# Shaping an antibody interface against a bacterial mRNA interferase

An arginine stood out at this site on a bacterial mRNA interferase, a positive charge on a strand next to a loop rich in serine and threonine. The site also included a lysine and a hydrophobic patch of leucine and valine. The binder was an antibody Fv, and every binding outcome described here was a prediction drawn from computed structures of the complex, with nothing measured.

Target sequence: MTTPKQGDIYLVVLDPTIGTEMAKTRPGVIISNDHANKGSNRVSIVPITSSNVVKVYPFEVFLPAKSESSLTCDSKIACDQVRSIDKRRLLKKLGSVSYDTMEGIKAALRLHFAL

Starting antibody: VH: EVQLQESGPGLVKPSQSLSLTCTVTGYSITGEYYQNWLRQLPGNKLEWMGYIDYDGNTYYNPSLKRRISITRDTSKNQFFLQLNSVTTEDTATYYCARIDYDLDSVFDYWGQGTSVTVSS VL: DIQMTQTTSSLSASLGDRVTISCRASQDIDIDLNWYQQKPDGTVKLLIYYMFILQSGVPSRFSGSGSGTDYSLTISNLDQDDIATYFCQQGKGKPLTFGGGTKLEIK

Backbone model:
């Protein structure tokens, strides 16, 4: 497996999960920095959903269909659902977000974590 | 090469039990996979019947009302379908198929299918 | 149970055409929508999983998309080998359920 990089979109195994945690297997964006991605067996991700995309909270980022990845539906990036995961949970690279989208993710993370 | 192959009798009498075998090559049924049975009823109606997982736990479609049993023989790399008290409405093409645990609910490999007729 | 509906049961098209096969879910299933091809001899293959991801060995002229609870399979540059029945299947909830199929024929 090539080293995952910040902004990469992967199909990710999220289960097992509990309650309102985003679950199952779904796309996610690598948000950890590339120094960490190179030097660790873990990465940090935020998951993507196509559910309820008409309502986008400040800690979410809208991702239009066919804009920056192989995703063919409108979706949103749930930056409040941060997960630290083992790289073995990364099944397949699906693409990468643009610079502008990654800046949006960073802004949503800063908001969510009060940084 | 991953391969699943159904086998069993093609004709079963009403009220008896239907028994089918799926023989698996190219992967182990004790790996992180779900082994499934499906059937295609007249009118292209595909119905998921149930699975046995890598730990031997089963989950069945409620529509089969406890008539179904799925078992396995890990030493032969085979798993089995038993459907009890069959009627003519159980006439179908039966498939075995695999789900990879990581992909969840995706049937990535199918057997060829075997036709079963329930008739007097 | 989650119902999957393919309202078009049969579709005719010419070689080289682009065709779109539709599927609708009775409730939100996110991207948990898969597509299968059943050849006339009854053999079944996975084409697309998670709405848009091509299975290994599937030609890139197959693609999947969705909006709301509506999903589409598009076949570009239709080939003789594409004569088949196409099924959608939801993976969101159990029991796992399939659409009724769309039979594709070449004029």
């Amino acid at each position: 497996m090539t080293t995952p990089k910040q902004g990469d979109i992967y199909l990710v195994v999220l289960d097992p999960t509990i309650g309102t945690e985003m679950a199952k297997t779904r796309p996610g964006v690598i948000i950890s920095n590339d120094h960490a991605n190179k030097g660790s067996n873990r990465v940090s991700i935020v998951p993507i959903t196509s559910s309820n995309v008409v309502k986008v909270y400040p800690f979410e980022v809208f991702l239009p269909a066919k804009s920056e990845s192989s995703l063919t539906c409108d979706s949103k990036i749930a930056c409040d659902q941060v997960r630290s995961i083992d790289k073995r949970r990364l099944l397949k690279k699906l693409g990468s977000v643009s610079y502008d989208t990654m800046e949006g993710i960073k802004a949503a993370l800063r908001l969510h974590f009060a940084l | 090469e991953v391969q699943l192959q159904e086998s069993g009798p093609g004709l079963v009498k009403p009220s008896q039990s239907l028994s089918l075998t799926c023989t698996v090559t190219g992967y182990s049924i004790t790996g992180e996979y779900y082994q499934n049975w499906l059937r295609q009823l007249p009118g292209n109606k595909l119905e998921w019947m149930g699975y046995i997982d890598y730990d031997g736990n089963t989950y069945y479609n409620p529509s089969l009302k406890r008539r179904i049993s799925i078992t396995r023989d890990t030493s032969k790399n085979q798993f089995f379908l038993q459907l009890n008290s069959v009627t003519t409405e159980d006439t179908a093409t039966y498939y075995c198929a695999r789900i990879d645990y990581d992909l969840d609910s995706v049937f990535d490999y199918w057997g060829q299918g075997t036709s079963v007729t329930v008739s007097s | 149970d989650i119902q999957m509906t393919q309202t078009t049961s049969s579709l005719s098209a010419s070689l080289g055409d682009r065709v779109t096969i539709s599927c609708r879910a009775s409730q939100d299933i996110d991207i948990d929508l898969n597509w299968y091809q059943q050849k006339p001899d009854g053999t079944v293959k996975l084409l697309i999983y998670y709405m848009f991801i091509l299975q290994s060995g599937v030609p890139s002229r197959f693609s999947g998309s969705g909006s709301g609870t509506d999903y589409s399979l598009t076949i570009s540059n239709l080939d003789q080998d594409d004569i088949a029945t196409y099924f959608c299947q939801q993976g969101k909830g159990k029991p796992l359920t399939f659409g009724g199929g769309t039979k594709l024929e070449i004029k």

Numbering is sequential along each chain rather than by an antibody convention. At the start, the antibody's CDR-L1 loop faced target Arg26, CDR-L2 lay against target Leu11, Leu94 and the Ser70 to Cys73 loop, and CDR-H3 reached target Val13, Lys24 and Leu91. Each design was built on and compared with the best so far, called the template.

## 1. Light-chain F52E and I53P

Both mutations fell in CDR-L2, where light-chain Phe52 rested against target Ser70, Leu71, Thr72 and Leu94, and light-chain Ile53 against target Leu11, Lys92 and Leu94. Predicted binding was much weaker, and the template stayed. No reliable pose emerged. A charge beside leucines or a proline constraining the loop could each have been responsible.

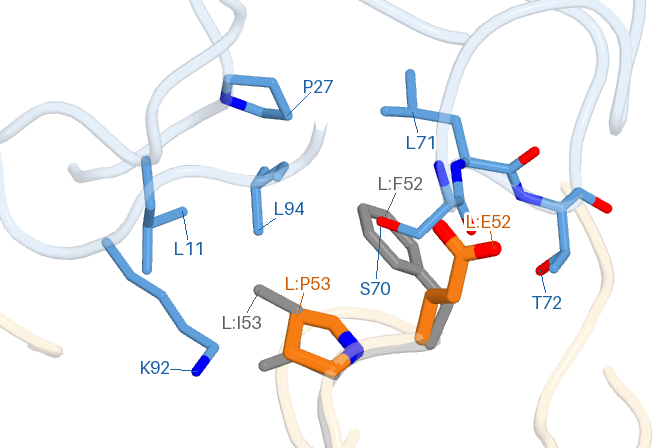
Light-chain F52E and I53P overlaid on the template's pose near target Leu11, Leu71 and Leu94, with old side chains gray, new ones orange and target residues blue. The close-ups each come from a single predicted structure, whose polar contacts are dashed; only those that persist from model to model count as bonds in the text.

## 2. Light-chain F52Q

Neutral, polar glutamine replaced the ring that lay along target Ser70 to Thr72 and Leu94. This design came out far behind in the prediction and could not be placed with confidence. In this template, glutamine probably did not make up for the lost aromatic packing.

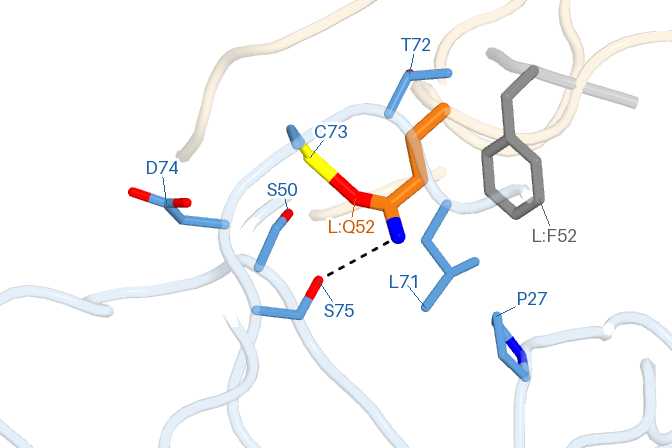
Light-chain F52Q beside target Leu71, Thr72 and Cys73.

## 3. Light-chain I53F

Light-chain Ile53, nestled among target Leu11, Lys92 and Leu94, became a larger hydrophobic residue. Predicted affinity decreased sharply, and the pose was uncertain. Hydrophobicity alone seemed insufficient: a flat, rigid ring may not have fitted where isoleucine did.

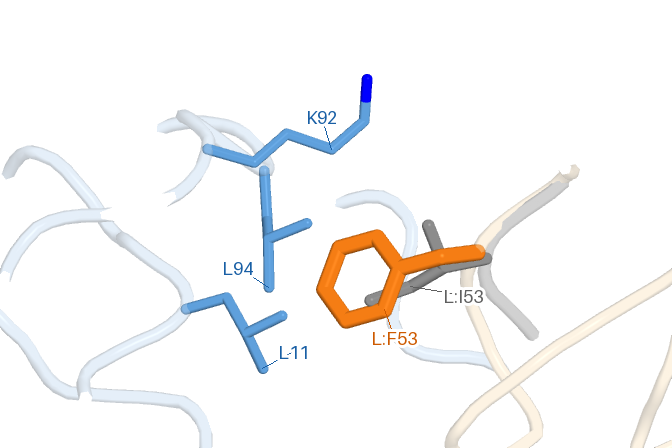
Light-chain I53F superimposed on the template's pose, with target Leu11, Lys92 and Leu94.

## 4. Heavy-chain L103I

In CDR-H3, heavy-chain Leu103 only grazed target Leu11, Thr25 and Leu91. With its isomer in place, the modelled interaction got much weaker, and no dependable pose was found. Such faint contacts did not explain so large a loss, although branching closer to the backbone might have disturbed the loop.

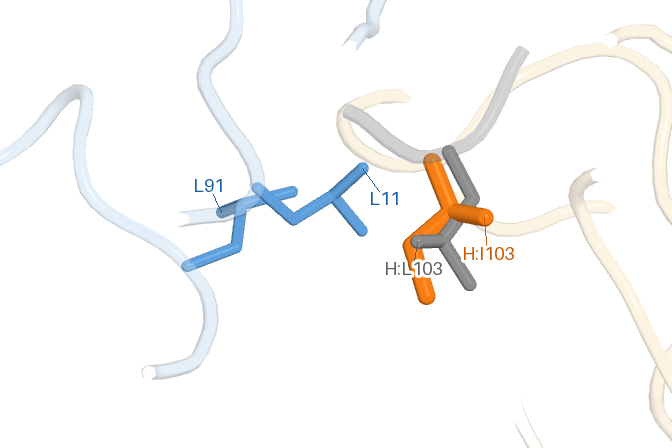
Heavy-chain L103I near target Leu11 and Leu91.

## 5. Heavy-chain D104E and light-chain D30E

Each aspartate grew by a methylene group. Heavy-chain Asp104 had formed a salt bridge with target Lys24, close to the like charge of target Asp15. Light-chain Asp30 had paired with target Arg26 and hydrogen-bonded to target Thr49 and Ser50.

Predicted binding was greatly reduced, leaving no trustworthy pose. Since the charges were preserved, reach and geometry probably mattered at one or both positions.

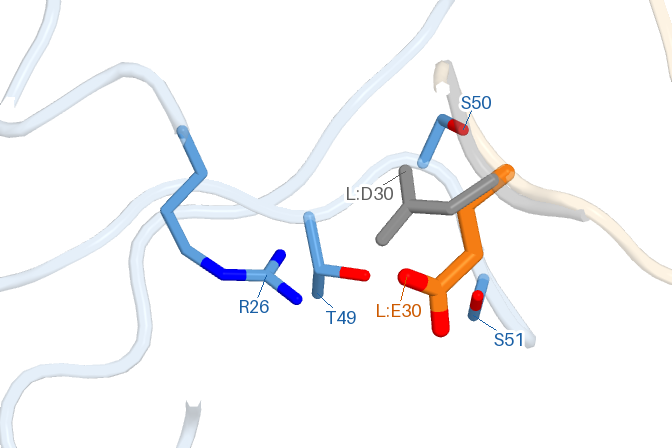
Light-chain D30E overlaid on the template's pose, with target Arg26, Thr49, Ser50 and Ser51.

## 6. Heavy-chain L103Y

Tyrosine replaced the leucine that skimmed target Leu11, Thr25 and Leu91. Predicted affinity increased, and this design became the template. Heavy-chain Tyr103 settled against target Leu11 and Leu91. Its longer aromatic side chain probably reached hydrophobic surface that neither leucine nor isoleucine could cover well.

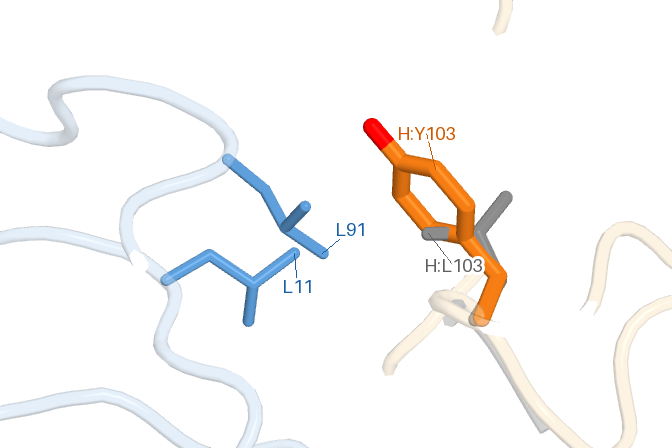
Heavy-chain L103Y near target Leu11 and Leu91.

## 7. Heavy-chain D102A

Heavy-chain Asp102 in CDR-H3 leaned on target Val13 and Leu91 and made a backbone hydrogen bond to target Thr25. Trimming it to alanine weakened predicted binding, so aspartate stayed. The backbone bond and the contact with target Leu91 survived, but the packing against target Val13 was lost, a likely cause. Even a charged side chain can supply useful packing.

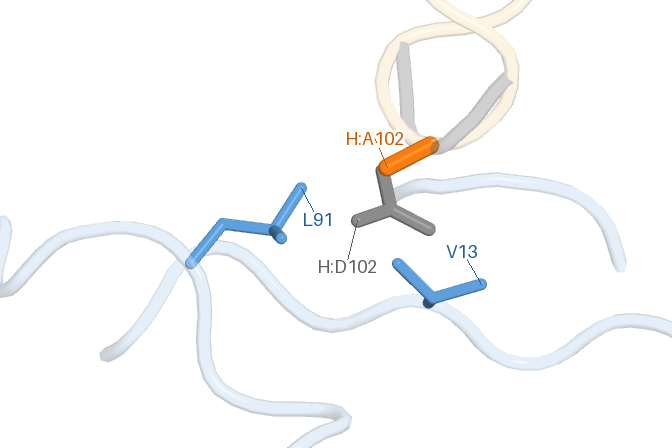
Heavy-chain D102A beside target Val13 and Leu91.

## 8. Heavy-chain D102E and light-chain F52Q

The aspartate against target Val13 and Leu91 was lengthened, while glutamine again replaced the ring along target Ser70 to Thr72. The pair fell far behind the template in the prediction, without a reliable pose. F52Q had been costly alone in design 2, so the effect of D102E could not be separated out.

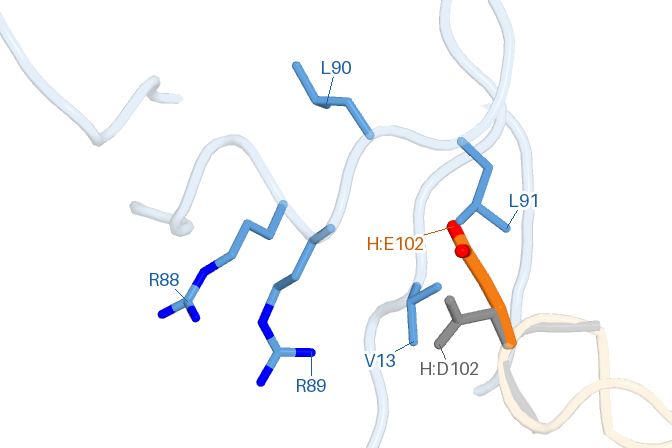
Heavy-chain D102E laid over the template's pose, near target Val13, Arg89 and Leu91.

## 9. Light-chain D32Y and F52Q

Light-chain Asp32 in CDR-L1, which only brushed target Lys24 and Thr25, became tyrosine. Light-chain Phe52, against target Ser70 to Thr72 and Leu94, became glutamine. The modelled interaction got stronger, and both mutations joined heavy-chain L103Y in the template.

Light-chain Tyr32 lay against target Lys24 and hydrogen-bonded to the backbone of target Thr25. Light-chain Gln52 packed against target Leu71 and Thr72, with hydrogen bonds to that threonine's side chain and to the target backbone at Ser70 and Thr72. Elsewhere, light-chain Asp30 shifted a hydrogen bond from target Ser50 to Ser51, and heavy-chain Asp104 was no longer close to target Asp15.

The new tyrosine may have steadied a pose in which glutamine could satisfy its polar groups. D32Y was never tried alone, so whether F52Q helped or was merely tolerated remained unknown.

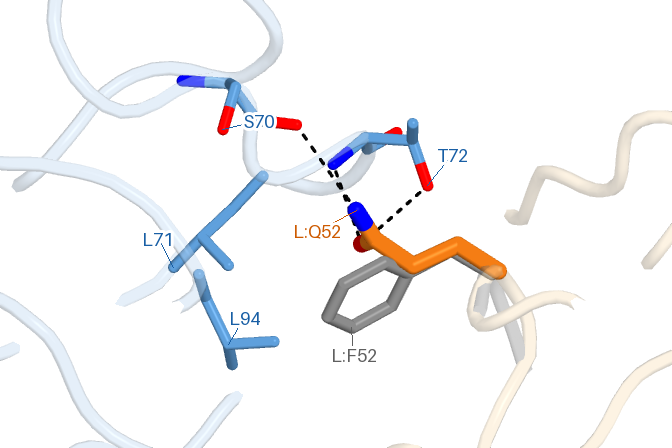
Light-chain F52Q with target Ser70, Leu71, Thr72 and Leu94.

## 10. Light-chain D30L

Light-chain Asp30 held the salt bridge to target Arg26 and hydrogen bonds to target Thr49, Ser51 and the Ser50 backbone. With leucine there, predicted affinity dropped steeply, and the pose became uncertain. Leucine has a similar shape but can make none of those side-chain bonds. Together with design 5, this suggested a need for both negative charge and short reach.

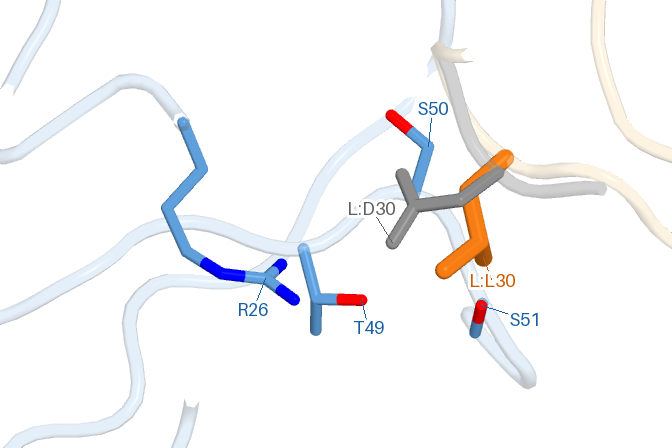
Light-chain D30L superimposed on the template's pose, with target Arg26, Thr49, Ser50 and Ser51.

## 11. Light-chain I31T and K92Y

In this template, light-chain Ile31 lightly touched target Thr25, Arg26, Pro27, Ser50 and Cys73, while light-chain Lys92 in CDR-L3 grazed target Lys24 and Ser51. Predicted binding was far weaker, and neither mutation was kept.

Light-chain Thr31 retained only faint contact with target Ser50 and Cys73, and light-chain Tyr92 made a backbone hydrogen bond to target Lys24. Among other shifts, heavy-chain Tyr103 lost its packing against target Leu11, and heavy-chain Asp104 again approached target Asp15. The interface appeared to have rearranged unfavorably, though either mutation could have caused that.

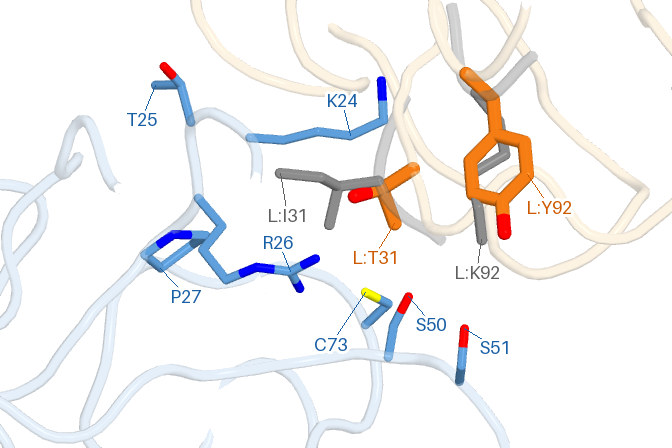
Light-chain I31T and K92Y with target Lys24, Pro27, Ser50, Ser51 and Cys73.

## 12. Light-chain K92E

This mutation reversed the charge of the lysine on the fringe of target Lys24 and Ser51. Predicted binding was improved, and K92E entered the template. Light-chain Glu92 scarcely contacted target Lys24, while light-chain Asp30 exchanged packing against target Ser50 for a hydrogen bond. Direct contacts explained little. Because charges act at a distance, replacing repulsion with attraction near target Lys24 was a plausible reason.

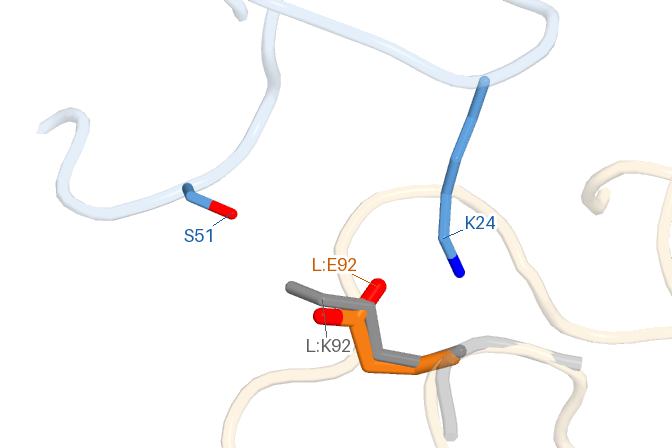
Light-chain K92E near target Lys24 and Ser51.

## 13. Heavy-chain D104Q and light-chain G91E

Both original residues engaged target Lys24, heavy-chain Asp104 through a salt bridge and light-chain Gly91 in CDR-L3 through a backbone hydrogen bond. The modelled interaction got much weaker.

Heavy-chain Gln104 rested against target Lys24 and hydrogen-bonded to target Asp15 and Thr25, while light-chain Glu91 hardly met the lysine. Light-chain Asp30 also lost its bond to target Ser51. The new contacts probably could not replace the former hold on target Lys24, but neither mutation was tested separately.

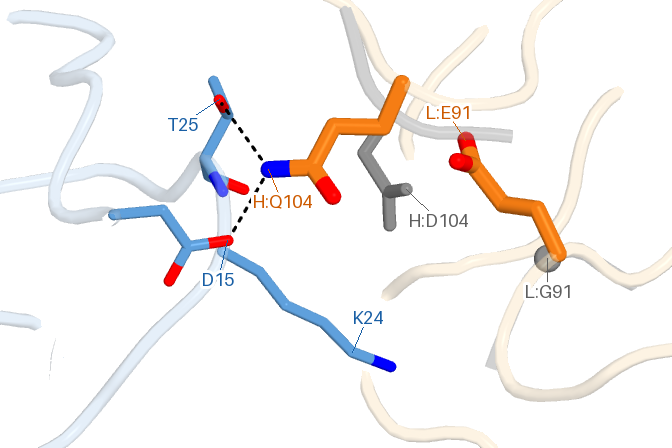
Heavy-chain D104Q and light-chain G91E with target Asp15, Lys24 and Thr25.

## 14. Heavy-chain Y101T and light-chain D28F

Heavy-chain Tyr101 in CDR-H3 made glancing contact with target Asp15 and Pro16, and light-chain Asp28 in CDR-L1 touched and hydrogen-bonded to target Ser51. The design came out far behind in the prediction.

Heavy-chain Thr101 had no lasting target contact, and light-chain Phe28 met target Ser51 without the hydrogen bond. Heavy-chain Asp104 lost its salt bridge, and light-chain Asp30 lost its bonds to target Thr49 and the Ser50 backbone. One or both mutations may have displaced these neighbours.

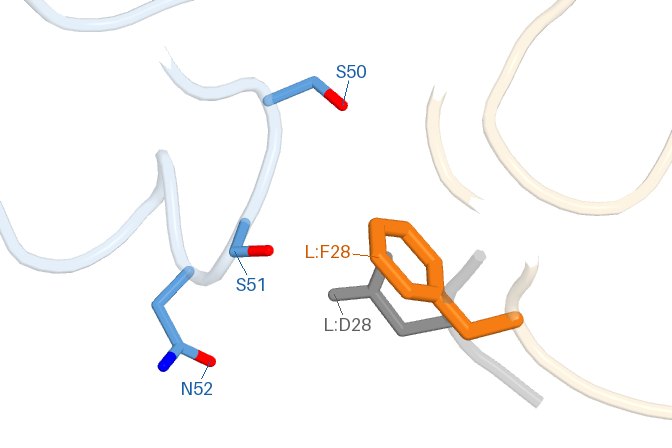
Light-chain D28F beside target Ser50, Ser51 and Asn52.

## 15. Light-chain Y32G

Glycine removed the side chain that lay against target Lys24 and bonded to the target Thr25 backbone. Predicted affinity decreased greatly, and the template was retained. Light-chain Gly32 made no persistent target contact, and light-chain Gly91 lost its bond to target Lys24, although light-chain Ile31 gained packing against target Arg26. This single mutation supported the idea of tyrosine as an anchor, though glycine's flexibility may have added to the loss.

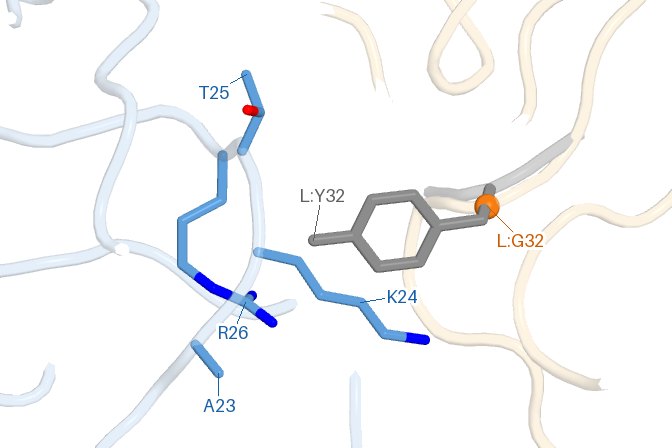
Light-chain Y32G with target Ala23, Lys24, Thr25 and Arg26.

## The resulting antibody

Design 12 was the best overall, with predicted binding far stronger than at the start. It carried heavy-chain L103Y and light-chain D32Y, F52Q and K92E.

Final sequence: VH: EVQLQESGPGLVKPSQSLSLTCTVTGYSITGEYYQNWLRQLPGNKLEWMGYIDYDGNTYYNPSLKRRISITRDTSKNQFFLQLNSVTTEDTATYYCARIDYDYDSVFDYWGQGTSVTVSS VL: DIQMTQTTSSLSASLGDRVTISCRASQDIDIYLNWYQQKPDGTVKLLIYYMQILQSGVPSRFSGSGSGTDYSLTISNLDQDDIATYFCQQGEGKPLTFGGGTKLEIK

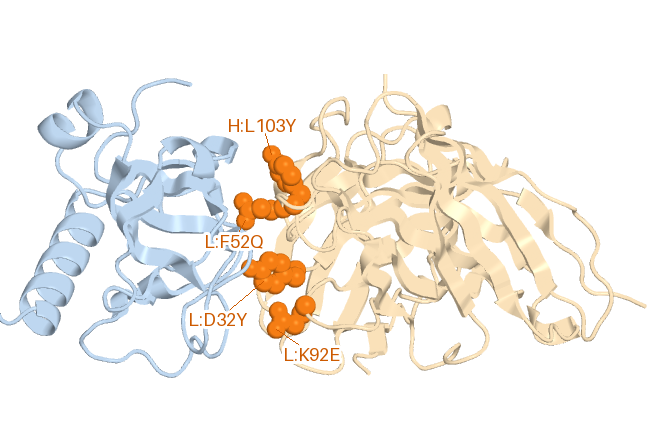
The whole final complex, with the target pale blue, the antibody pale orange and side chains that differ from the start as orange spheres.

## What the predictions favored for this target

The predictions favored short acidic side chains facing the target's positive charges: light-chain Asp30 at target Arg26 and its neighbouring polar loop, and heavy-chain Asp104 at target Lys24. Around that lysine, they also favored aromatic light-chain Tyr32 and acidic light-chain Glu92. The best design kept the hydrogen bonds of light-chain Gly91 and Asp28, although neither position was varied alone.

On the hydrophobic patch, shape appeared to matter. The preferred residues were heavy-chain Tyr103 against target Leu91, heavy-chain Asp102 reaching target Val13, and light-chain Ile53 against target Leu11 and Leu94. Light-chain Gln52 suited the target loop around Thr72, but came out ahead only alongside light-chain Tyr32.

The clearest things to avoid were a hydrophobic replacement for light-chain Asp30, an aromatic ring in place of light-chain Ile53, isoleucine at heavy-chain position 103, and truncation of light-chain Tyr32 or heavy-chain Asp102. Even lengthening both salt-bridging aspartates to glutamate, a seemingly mild change, greatly reduced predicted binding.